# Questions and answers on a nanobody against a PDZ domain-containing protein

Target, a bacterial PDZ domain-containing protein: MLVACTGPLSFLAASPKRGTIGAILAQTPDGRLYVREAPEGLGAARAGVQPGDEILLIDGRDVRQLSTEAVHRALAGSVGSPVKLTLVRGNSIVRVTVWRTEPVRAGTRPP

Starting binder, a nanobody numbered sequentially along its chain: EVQLVESGGGVVQPGGSLRLSCVASRIPSKNGFMAWYRQTPGNQRDWLATILYEDDIFYADSVKGRFTVSRDNAKNTVYLQMNSLRPEDTALYYCRDPQTDYWGQGTLVTVSS

Co-folded model of the target and the binder:
């Protein structure tokens, strides 16, 4: 973002910030997507997503029919926007709406 | 072991419409997940749309506004209404429960003048 010419607080008038669900994910070789961590205070944890959940659908899209890049695009969106996840937790289906939050900076990634 | 059977494929002109059906071989459980996919020769399958048991419906951008999913619970049938068809919609169409690993035979849609 190159907005050096705008005033110090004009970022509020800029394009909406990109958000994420606030989860650390792992993908298996067969394309299944699992939640490794859901740090407190971020969208996924607030929605009740738990470590060990498998993400089956993202806004109804079959995760195993998506490339890794497409998964990231499907999870990204404007901060404060919702994404619907369908999770497999043990033998149960759990459906949650996750409100996207600001991404964690690379040097401050949660444990 | 729910088996899903696709039907309703055929040959249509560009700009035409066609309705596909997806019928469960036995009554679906409380889940009711159904998704539509298509595959062109030599390519991977593409996801098109999903309907969840509470009638939440999602569409791929490529078909949004042209395709509509509906459900008739009394008939255990999910429909894909395809409008404004284009030659690039020519494909083998499948319905499937995303929780399973199995694919049916599909139903062929050909859009040609």
């Amino acid at each position: 973002m190159l907005v050096a010419c705008t005033g110090p607080l004009s970022f509020l008038a800029a394009s909406p910030k990109r958000g994420t669900i606030g989860a650390i994910l792992a993908q298996t070789p067969d394309g299944r997507l699992y939640v490794r961590e859901a740090p407190e205070g971020l969208g996924a944890a607030r929605a009740g997503v738990q470590p060990g959940d498998e993400i089956l659908l993202i806004d109804g899209r079959d995760v195993r029919q998506l490339s890794t890049e497409a998964v990231h695009r499907a999870l990204a969106g404007s901060v404060g926007s919702p994404v619907k996840l369908t999770l497999v937790r043990g033998n149960s289906i759990v459906r949650v709406t996750v409100w996207r939050t600001e991404p964690v900076r690379a040097g401050t990634r949660p444990p | 072991e729910v088996q899903l059977v696709e039907s309703g494929g055929g040959v249509v002109q560009p700009g035409g419409s066609l309705r596909l059906s997806c019928v469960a071989s036995r009554i679906p459980s409380k889940n009711g997940f159904m998704a539509w996919y298509r595959q062109t020769p030599g390519n991977q399958r593409d996801w098109l749309a999903t309907i969840l048991y509470e009638d939440d419906i999602f569409y791929a951008d490529s078909v949004k506004g042209r395709f509509t999913v509906s459900r008739d619970n009394a008939k255990n049938t999910v429909y894909l209404q395809m409008n404004s068809l284009r030659p690039e919609d020519t494909a083998l169409y499948y319905c499937r429960d995303p929780q399973t690993d199995y694919w049916g035979q599909g139903t062929l849609v050909t859009v040609s003048s």

Structures and binding changes alike are computed: each change is judged by how a structure prediction rates the interface, not by a laboratory test.

## CDR3 position 99 and the CDR2 contacts

In which direction does Q99S push binding?

Prediction: Downward. In the starting design, the baseline here, Q99 sits in CDR3 and makes only slight contact with the target's L56 and I93. With S99 the prediction no longer settles on a reliable placement, so no new contacts can be read. Serine's smaller side chain probably has less to offer these two greasy residues. The baseline stays.

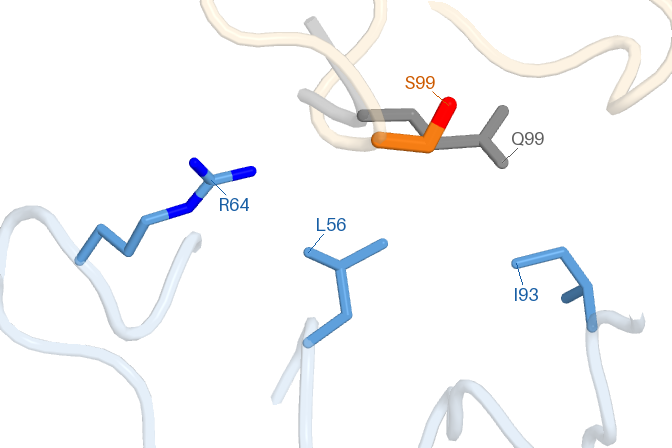
Close-up of Q99S, with the old side chain gray, the new one orange and target residues L56, R64 and I93 blue. The close-ups each come from a single predicted structure, whose polar contacts are dashed; some don't hold up in repeat predictions, and the text doesn't count them.

Can you tell me whether D56E improves or worsens binding to the target?

Prediction: Improves it. D56, in CDR2, forms salt bridges with the target's K84 and R95. E56 keeps both and also packs against K84. The likely reason is length: glutamate carries the same charge on a longer side chain. D56E joins the baseline.

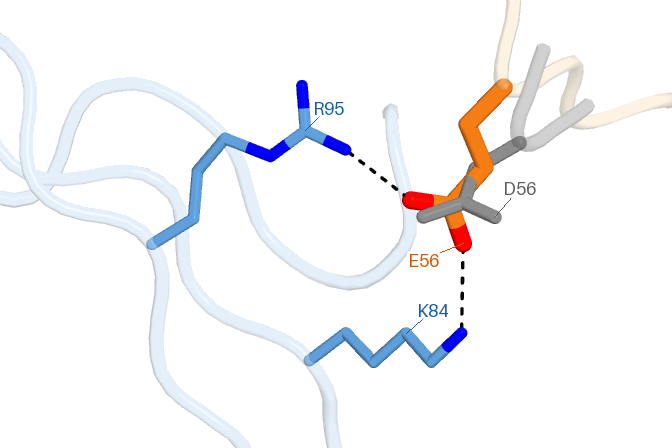
Close-up of D56E with target residues K84 and R95.

Should Q99I be considered a gain-of-binding variant?

Prediction: No, it loses binding. In the new baseline Q99 packs against the target's L56, while I99 only grazes L56 and I93. Other binder contacts disappear too: F33 with L56, L52 with R95, and the salt bridge from D101 to R64. Isoleucine should suit a greasy surface, so the contacts show what is lost but not why. The baseline stays.

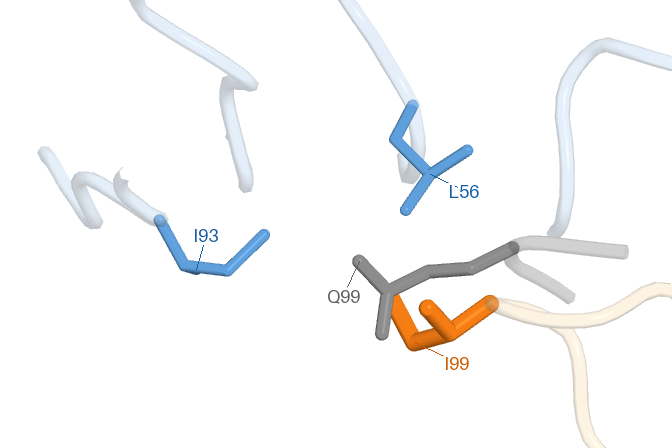
Close-up of Q99I with target residues L56 and I93.

In which direction does L52R push binding?

Prediction: Sharply downward. L52, in CDR2, packs against the target's R95. With R52 no dependable placement emerges. A plausible cause is repulsion, since the substitution brings a second positive charge close to R95. The baseline stays.

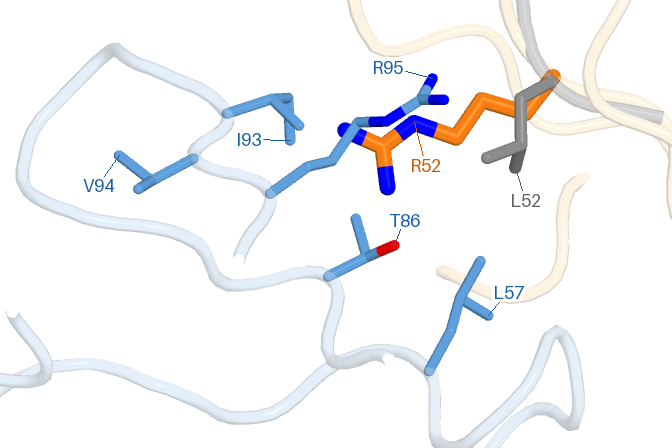
Close-up of L52R, laid onto the earlier design's pose, with target residues L57, T86, I93, V94 and R95.

## CDR1, CDR2 and CDR3 in combination

Can you tell me whether Y53F, P98Y and T100A together improve or worsen binding to the target?

Prediction: They worsen it, by a wide margin. In the baseline Y53 (CDR2) has no lasting target contact, P98 (CDR3) packs against the target's L57 and D62, and T100 (CDR3) lightly meets R64. The candidate has no trustworthy pose. Tyrosine's bulk at 98 may be a problem, but the trio cannot show which substitution does the harm. The baseline stays.

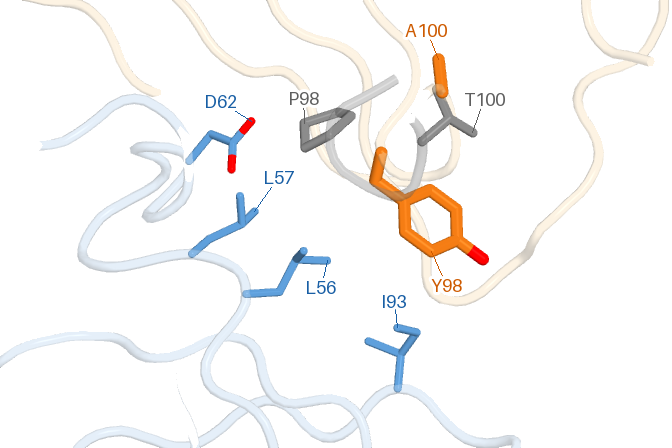
Close-up of P98Y and T100A, laid onto the earlier design's pose, with target residues L56, L57, D62 and I93.

Should F33D, E56D and R96Q together be considered a gain-of-binding variant?

Prediction: No, the candidate loses a great deal of binding. F33 (CDR1) packs against the target's L56, T86 and I93; E56 packs against K84 and bridges to K84 and R95; R96 (CDR3) bridges to D62, despite lying near the like-charged R64. The prediction cannot place the new side chains with confidence. R96Q removes the charge that pairs with D62, which may contribute, but the three effects are not separated. The baseline stays.

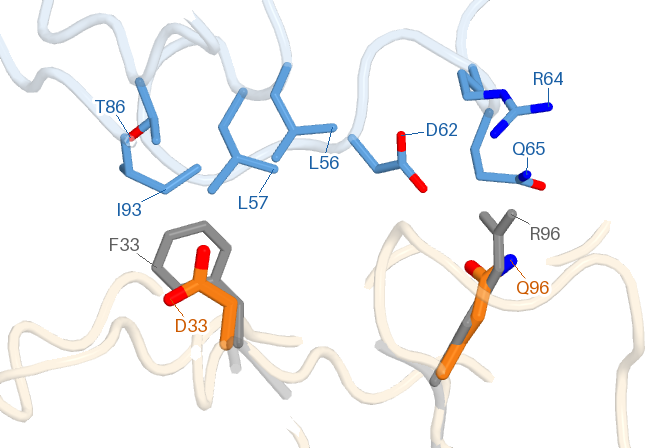
Close-up of F33D and R96Q, laid onto the earlier design's pose, with target residues L56, L57, D62, R64, Q65, T86 and I93.

In which direction do F58L, P98R and D101W together push binding?

Prediction: Steeply downward. F58 (CDR2) packs against the target's D59, G60 and K84, P98 against L57 and D62, and D101 (CDR3) bridges to R64. The candidate yields no clear pose. Losing the acid that pairs with R64 is one possible cause among three. The baseline stays.

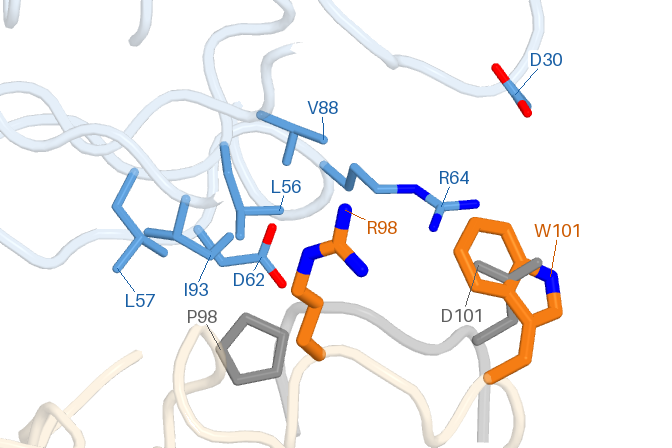
Close-up of P98R and D101W, laid onto the earlier design's pose, with target residues D30, L56, L57, D62, R64, V88 and I93.

Can you tell me whether P98S improves or worsens binding to the target?

Prediction: Worsens it, and by a lot. P98 packs against the target's L57 and D62; S98 leaves the binder without a well-defined placement. As the only substitution, it carries the whole effect. Serine is more polar and probably a poorer partner for L57. The baseline stays.

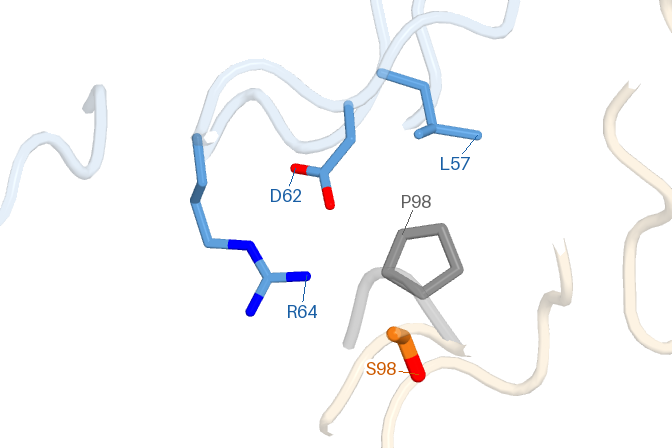
Close-up of P98S with target residues L57, D62 and R64.

Should F33D, P98V and Q99I together be considered a gain-of-binding variant?

Prediction: Yes, the candidate gains a great deal of binding. F33's packing on the target's L56, T86 and I93 gives way to D33, which packs on L57, hydrogen-bonds to T86 and forms a salt bridge with R95. V98 keeps P98's contact with L57 but not the one with D62, and I99 packs on I93 where Q99 packed on L56. Nearby, Y37 gains a hydrogen bond to Q65, while E56 gives up its bridge to R95. An acid facing R95 is a sensible charge match, but the credit belongs to the set, particularly as Q99I alone is unfavorable in the earlier baseline. All three substitutions are carried forward.

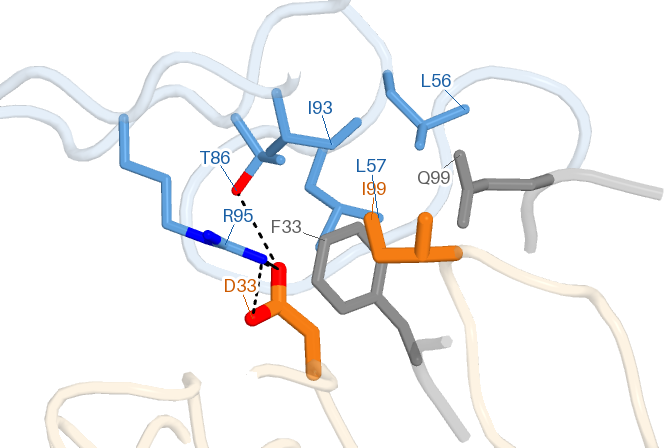
Close-up of F33D and Q99I with target residues L56, L57, T86, I93 and R95.

## CDR1 position 33 and its CDR2 neighbors

In which direction does D33F push binding?

Prediction: Downward. F33 packs on the target's T86 and I93, but D33's hydrogen bond to T86 and salt bridge with R95 are gone. There is some compensation, since E56 regains a bridge to R95 and V98's backbone hydrogen-bonds to R64. Even so, phenylalanine cannot replace the lost negative charge, which probably matters more here. The baseline keeps D33.

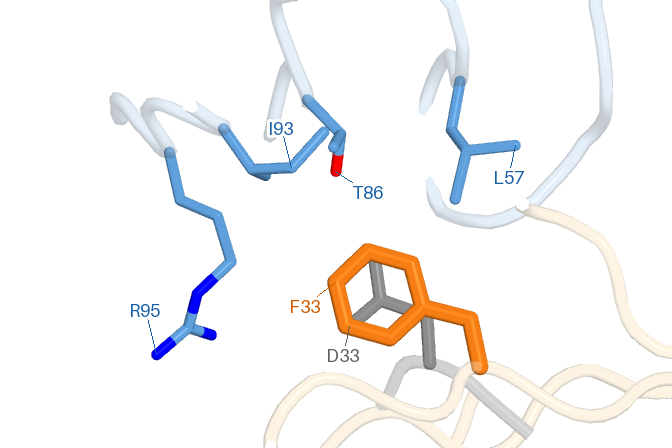
Close-up of D33F with target residues L57, T86, I93 and R95.

Can you tell me whether E54K, F58Y and I99V together improve or worsen binding to the target?

Prediction: They worsen it severely. E54 (CDR2) bridges to the target's K84, whereas K54 finds no stable partner. Y58 keeps F58's packing on D59 but loses K84, and V99 still packs on I93 as I99 does. Placing a lysine near K84 swaps attraction for likely repulsion, though the other two substitutions may share the blame. The baseline stays.

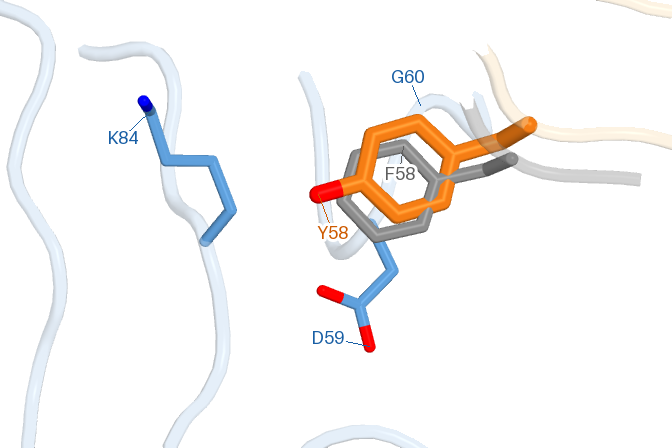
Close-up of F58Y with target residues D59, G60 and K84.

Should D33Y, T50W and Y53L together be considered a gain-of-binding variant?

Prediction: No, the candidate loses binding heavily. D33 packs on the target's L57, hydrogen-bonds to T86 and bridges to R95; T50 (CDR2) packs on G60 and hydrogen-bonds to its backbone; Y53 packs on R95. None of the replacements can be placed reliably. Tryptophan is far bulkier than threonine and may crowd G60, but this trio does not isolate that effect. The baseline stays.

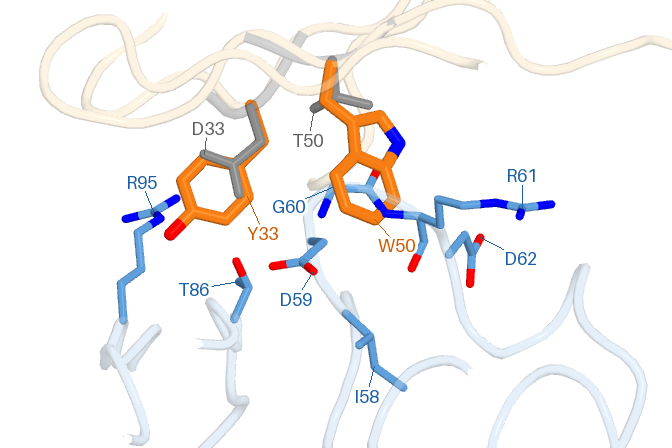
Close-up of T50W and D33Y, laid onto the earlier design's pose, with target residues I58, D59, G60, R61, D62, T86 and R95.

## CDR3 position 98

In which direction does V98W push binding?

Prediction: Strongly downward. V98 packs on the target's L57, and W98 leaves no pose that can be relied on. Tryptophan is greasy too, so size is the likelier obstacle. The baseline stays.

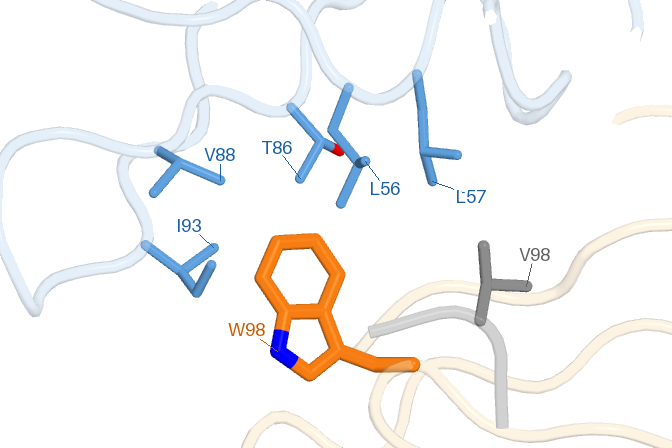
Close-up of V98W, laid onto the earlier design's pose, with target residues L56, L57, T86, V88 and I93.

Can you tell me whether V98S improves or worsens binding to the target?

Prediction: Worsens it greatly. The binder moves to a different pose, where S98 packs on the target's A47 and W99 and shares a backbone-to-backbone hydrogen bond with T97. V98's contact with L57 is lost. Serine's polarity probably gives it little hold on L57. The baseline stays.

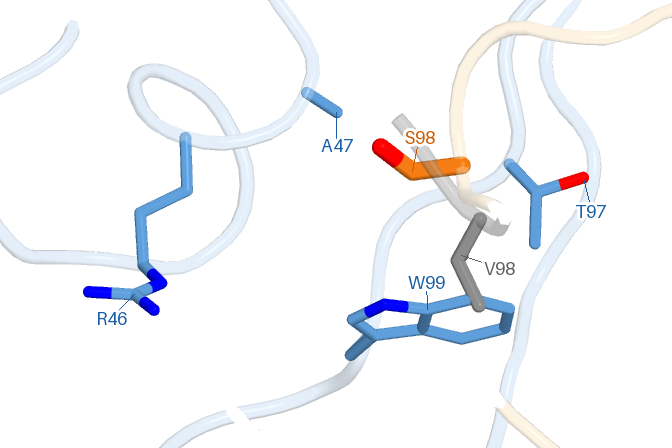
Close-up of V98S, with the old binder laid onto the new pose and target residues R46, A47, T97 and W99.

## CDR3 position 96 and the CDR2 surface

Should D33Y, Y53F and R96D together be considered a gain-of-binding variant?

Prediction: No, it is a large loss. D33 bridges to the target's R95, Y53 packs on R95, and R96 bridges to D62. The candidate gives no firm pose. R96D would set an acid near the acidic D62, a likely clash of charge, but D33Y also removes a charged partner, so the cause stays open. The baseline stays.

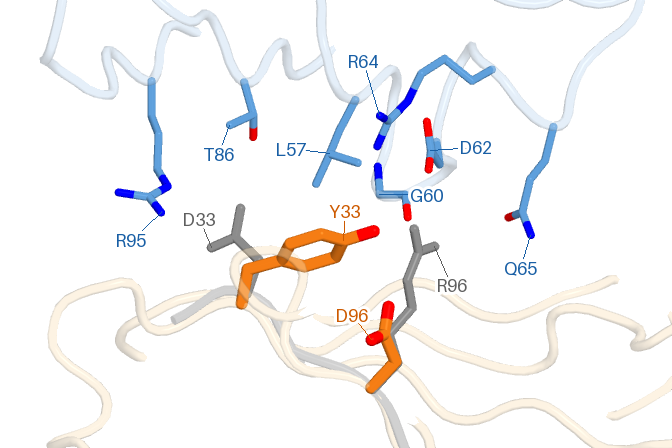
Close-up of D33Y and R96D, laid onto the earlier design's pose, with target residues L57, G60, D62, R64, Q65, T86 and R95.

In which direction do F58L, R96L and I99L together push binding?

Prediction: Far downward. The binder shifts to another part of the target: L58 packs on G22, I24, L42 and P103, L96 packs on R36, and L99 makes only faint contacts. The baseline's contacts from F58 to D59 and K84, R96 to D62, and I99 to I93 are gone. Leucine at 96 cannot pair with D62, which may help explain the shift, though no single substitution can be blamed. The baseline stays.

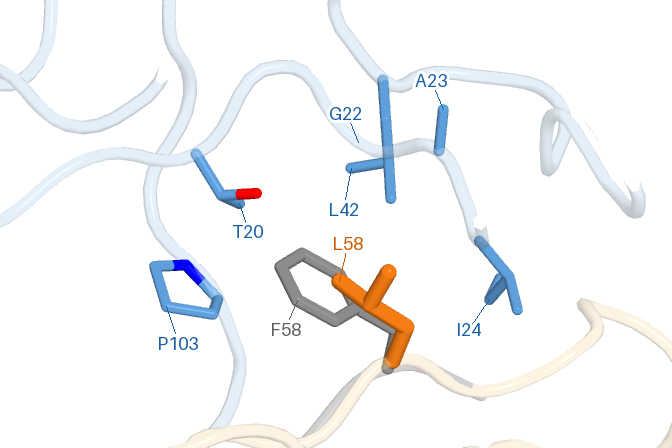
Close-up of F58L, with the old binder laid onto the new pose and target residues T20, G22, A23, I24, L42 and P103.

Can you tell me whether F58L on its own improves or worsens binding to the target?

Prediction: Worsens it markedly. F58 packs on the target's D59 and K84, and with L58 no secure placement is found. This candidate isolates the substitution: leucine is greasy but lacks the aromatic ring, which probably matters beside K84. The baseline stays.

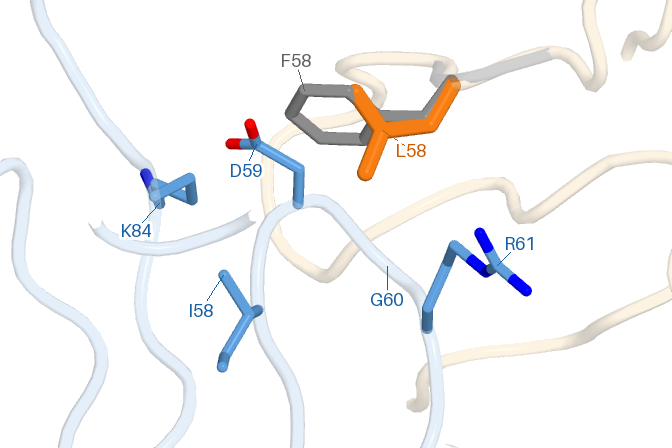
Close-up of F58L, laid onto the earlier design's pose, with target residues I58, D59, G60, R61 and K84.

Should Y53P be considered a gain-of-binding variant?

Prediction: Yes, it gains binding. P53 packs on the target's R95 just as Y53 does, while E54 loses its salt bridge with K84. The listed contacts therefore do not explain the improvement. Y53P is carried forward.

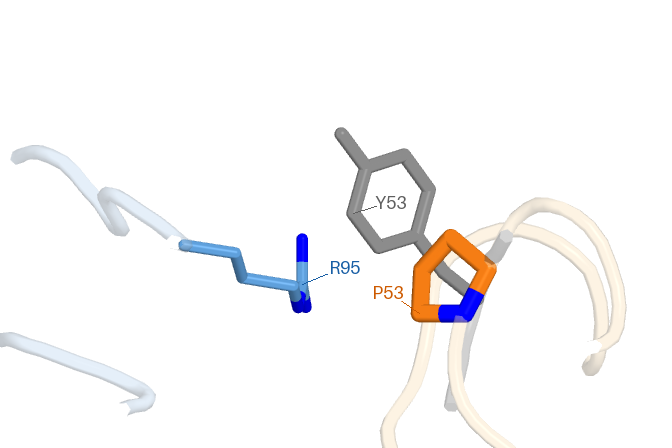
Close-up of Y53P with target residue R95.

The best design overall combines F33D, Y53P, D56E, P98V and Q99I, and is predicted to bind far better than the start: EVQLVESGGGVVQPGGSLRLSCVASRIPSKNGDMAWYRQTPGNQRDWLATILPEDEIFYADSVKGRFTVSRDNAKNTVYLQMNSLRPEDTALYYCRDVITDYWGQGTLVTVSS

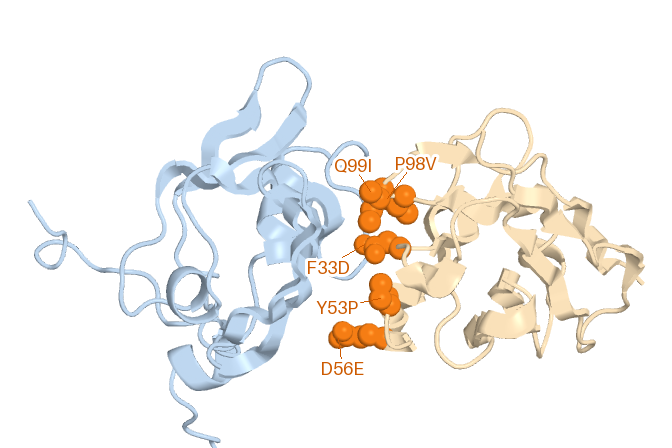
The whole final complex, with the target pale blue, the binder pale orange and the side chains that differ from the start shown as orange spheres.

## What this target wants from a binder

The predictions favor matching the target's charges. An acid at 33 suits R95 and T86, and restoring phenylalanine there costs predicted binding. Glutamate at 56 is preferred to aspartate in the one direct comparison, and it faces K84. Arginine at 96 pairs with D62; every candidate that replaces it fares far worse, though always alongside other substitutions. A positive charge at 52 is best avoided, and one at 54 looks risky, although it is tried only in a set.

For the greasy patch around L56, L57 and I93, a compact, nonpolar residue is favored at 98: serine fails in both backgrounds and tryptophan fails too. Isoleucine at 99 belongs to the best design, but its value seems to depend on its neighbors, since it is unfavorable alone in the earlier baseline.

In CDR2, phenylalanine at 58 should stay, as leucine alone is costly; tyrosine is tried only in a failing set. Proline is favored at 53 for reasons the contacts leave open. Threonine at 50, which holds G60, is safest kept, though its replacement is never tested alone.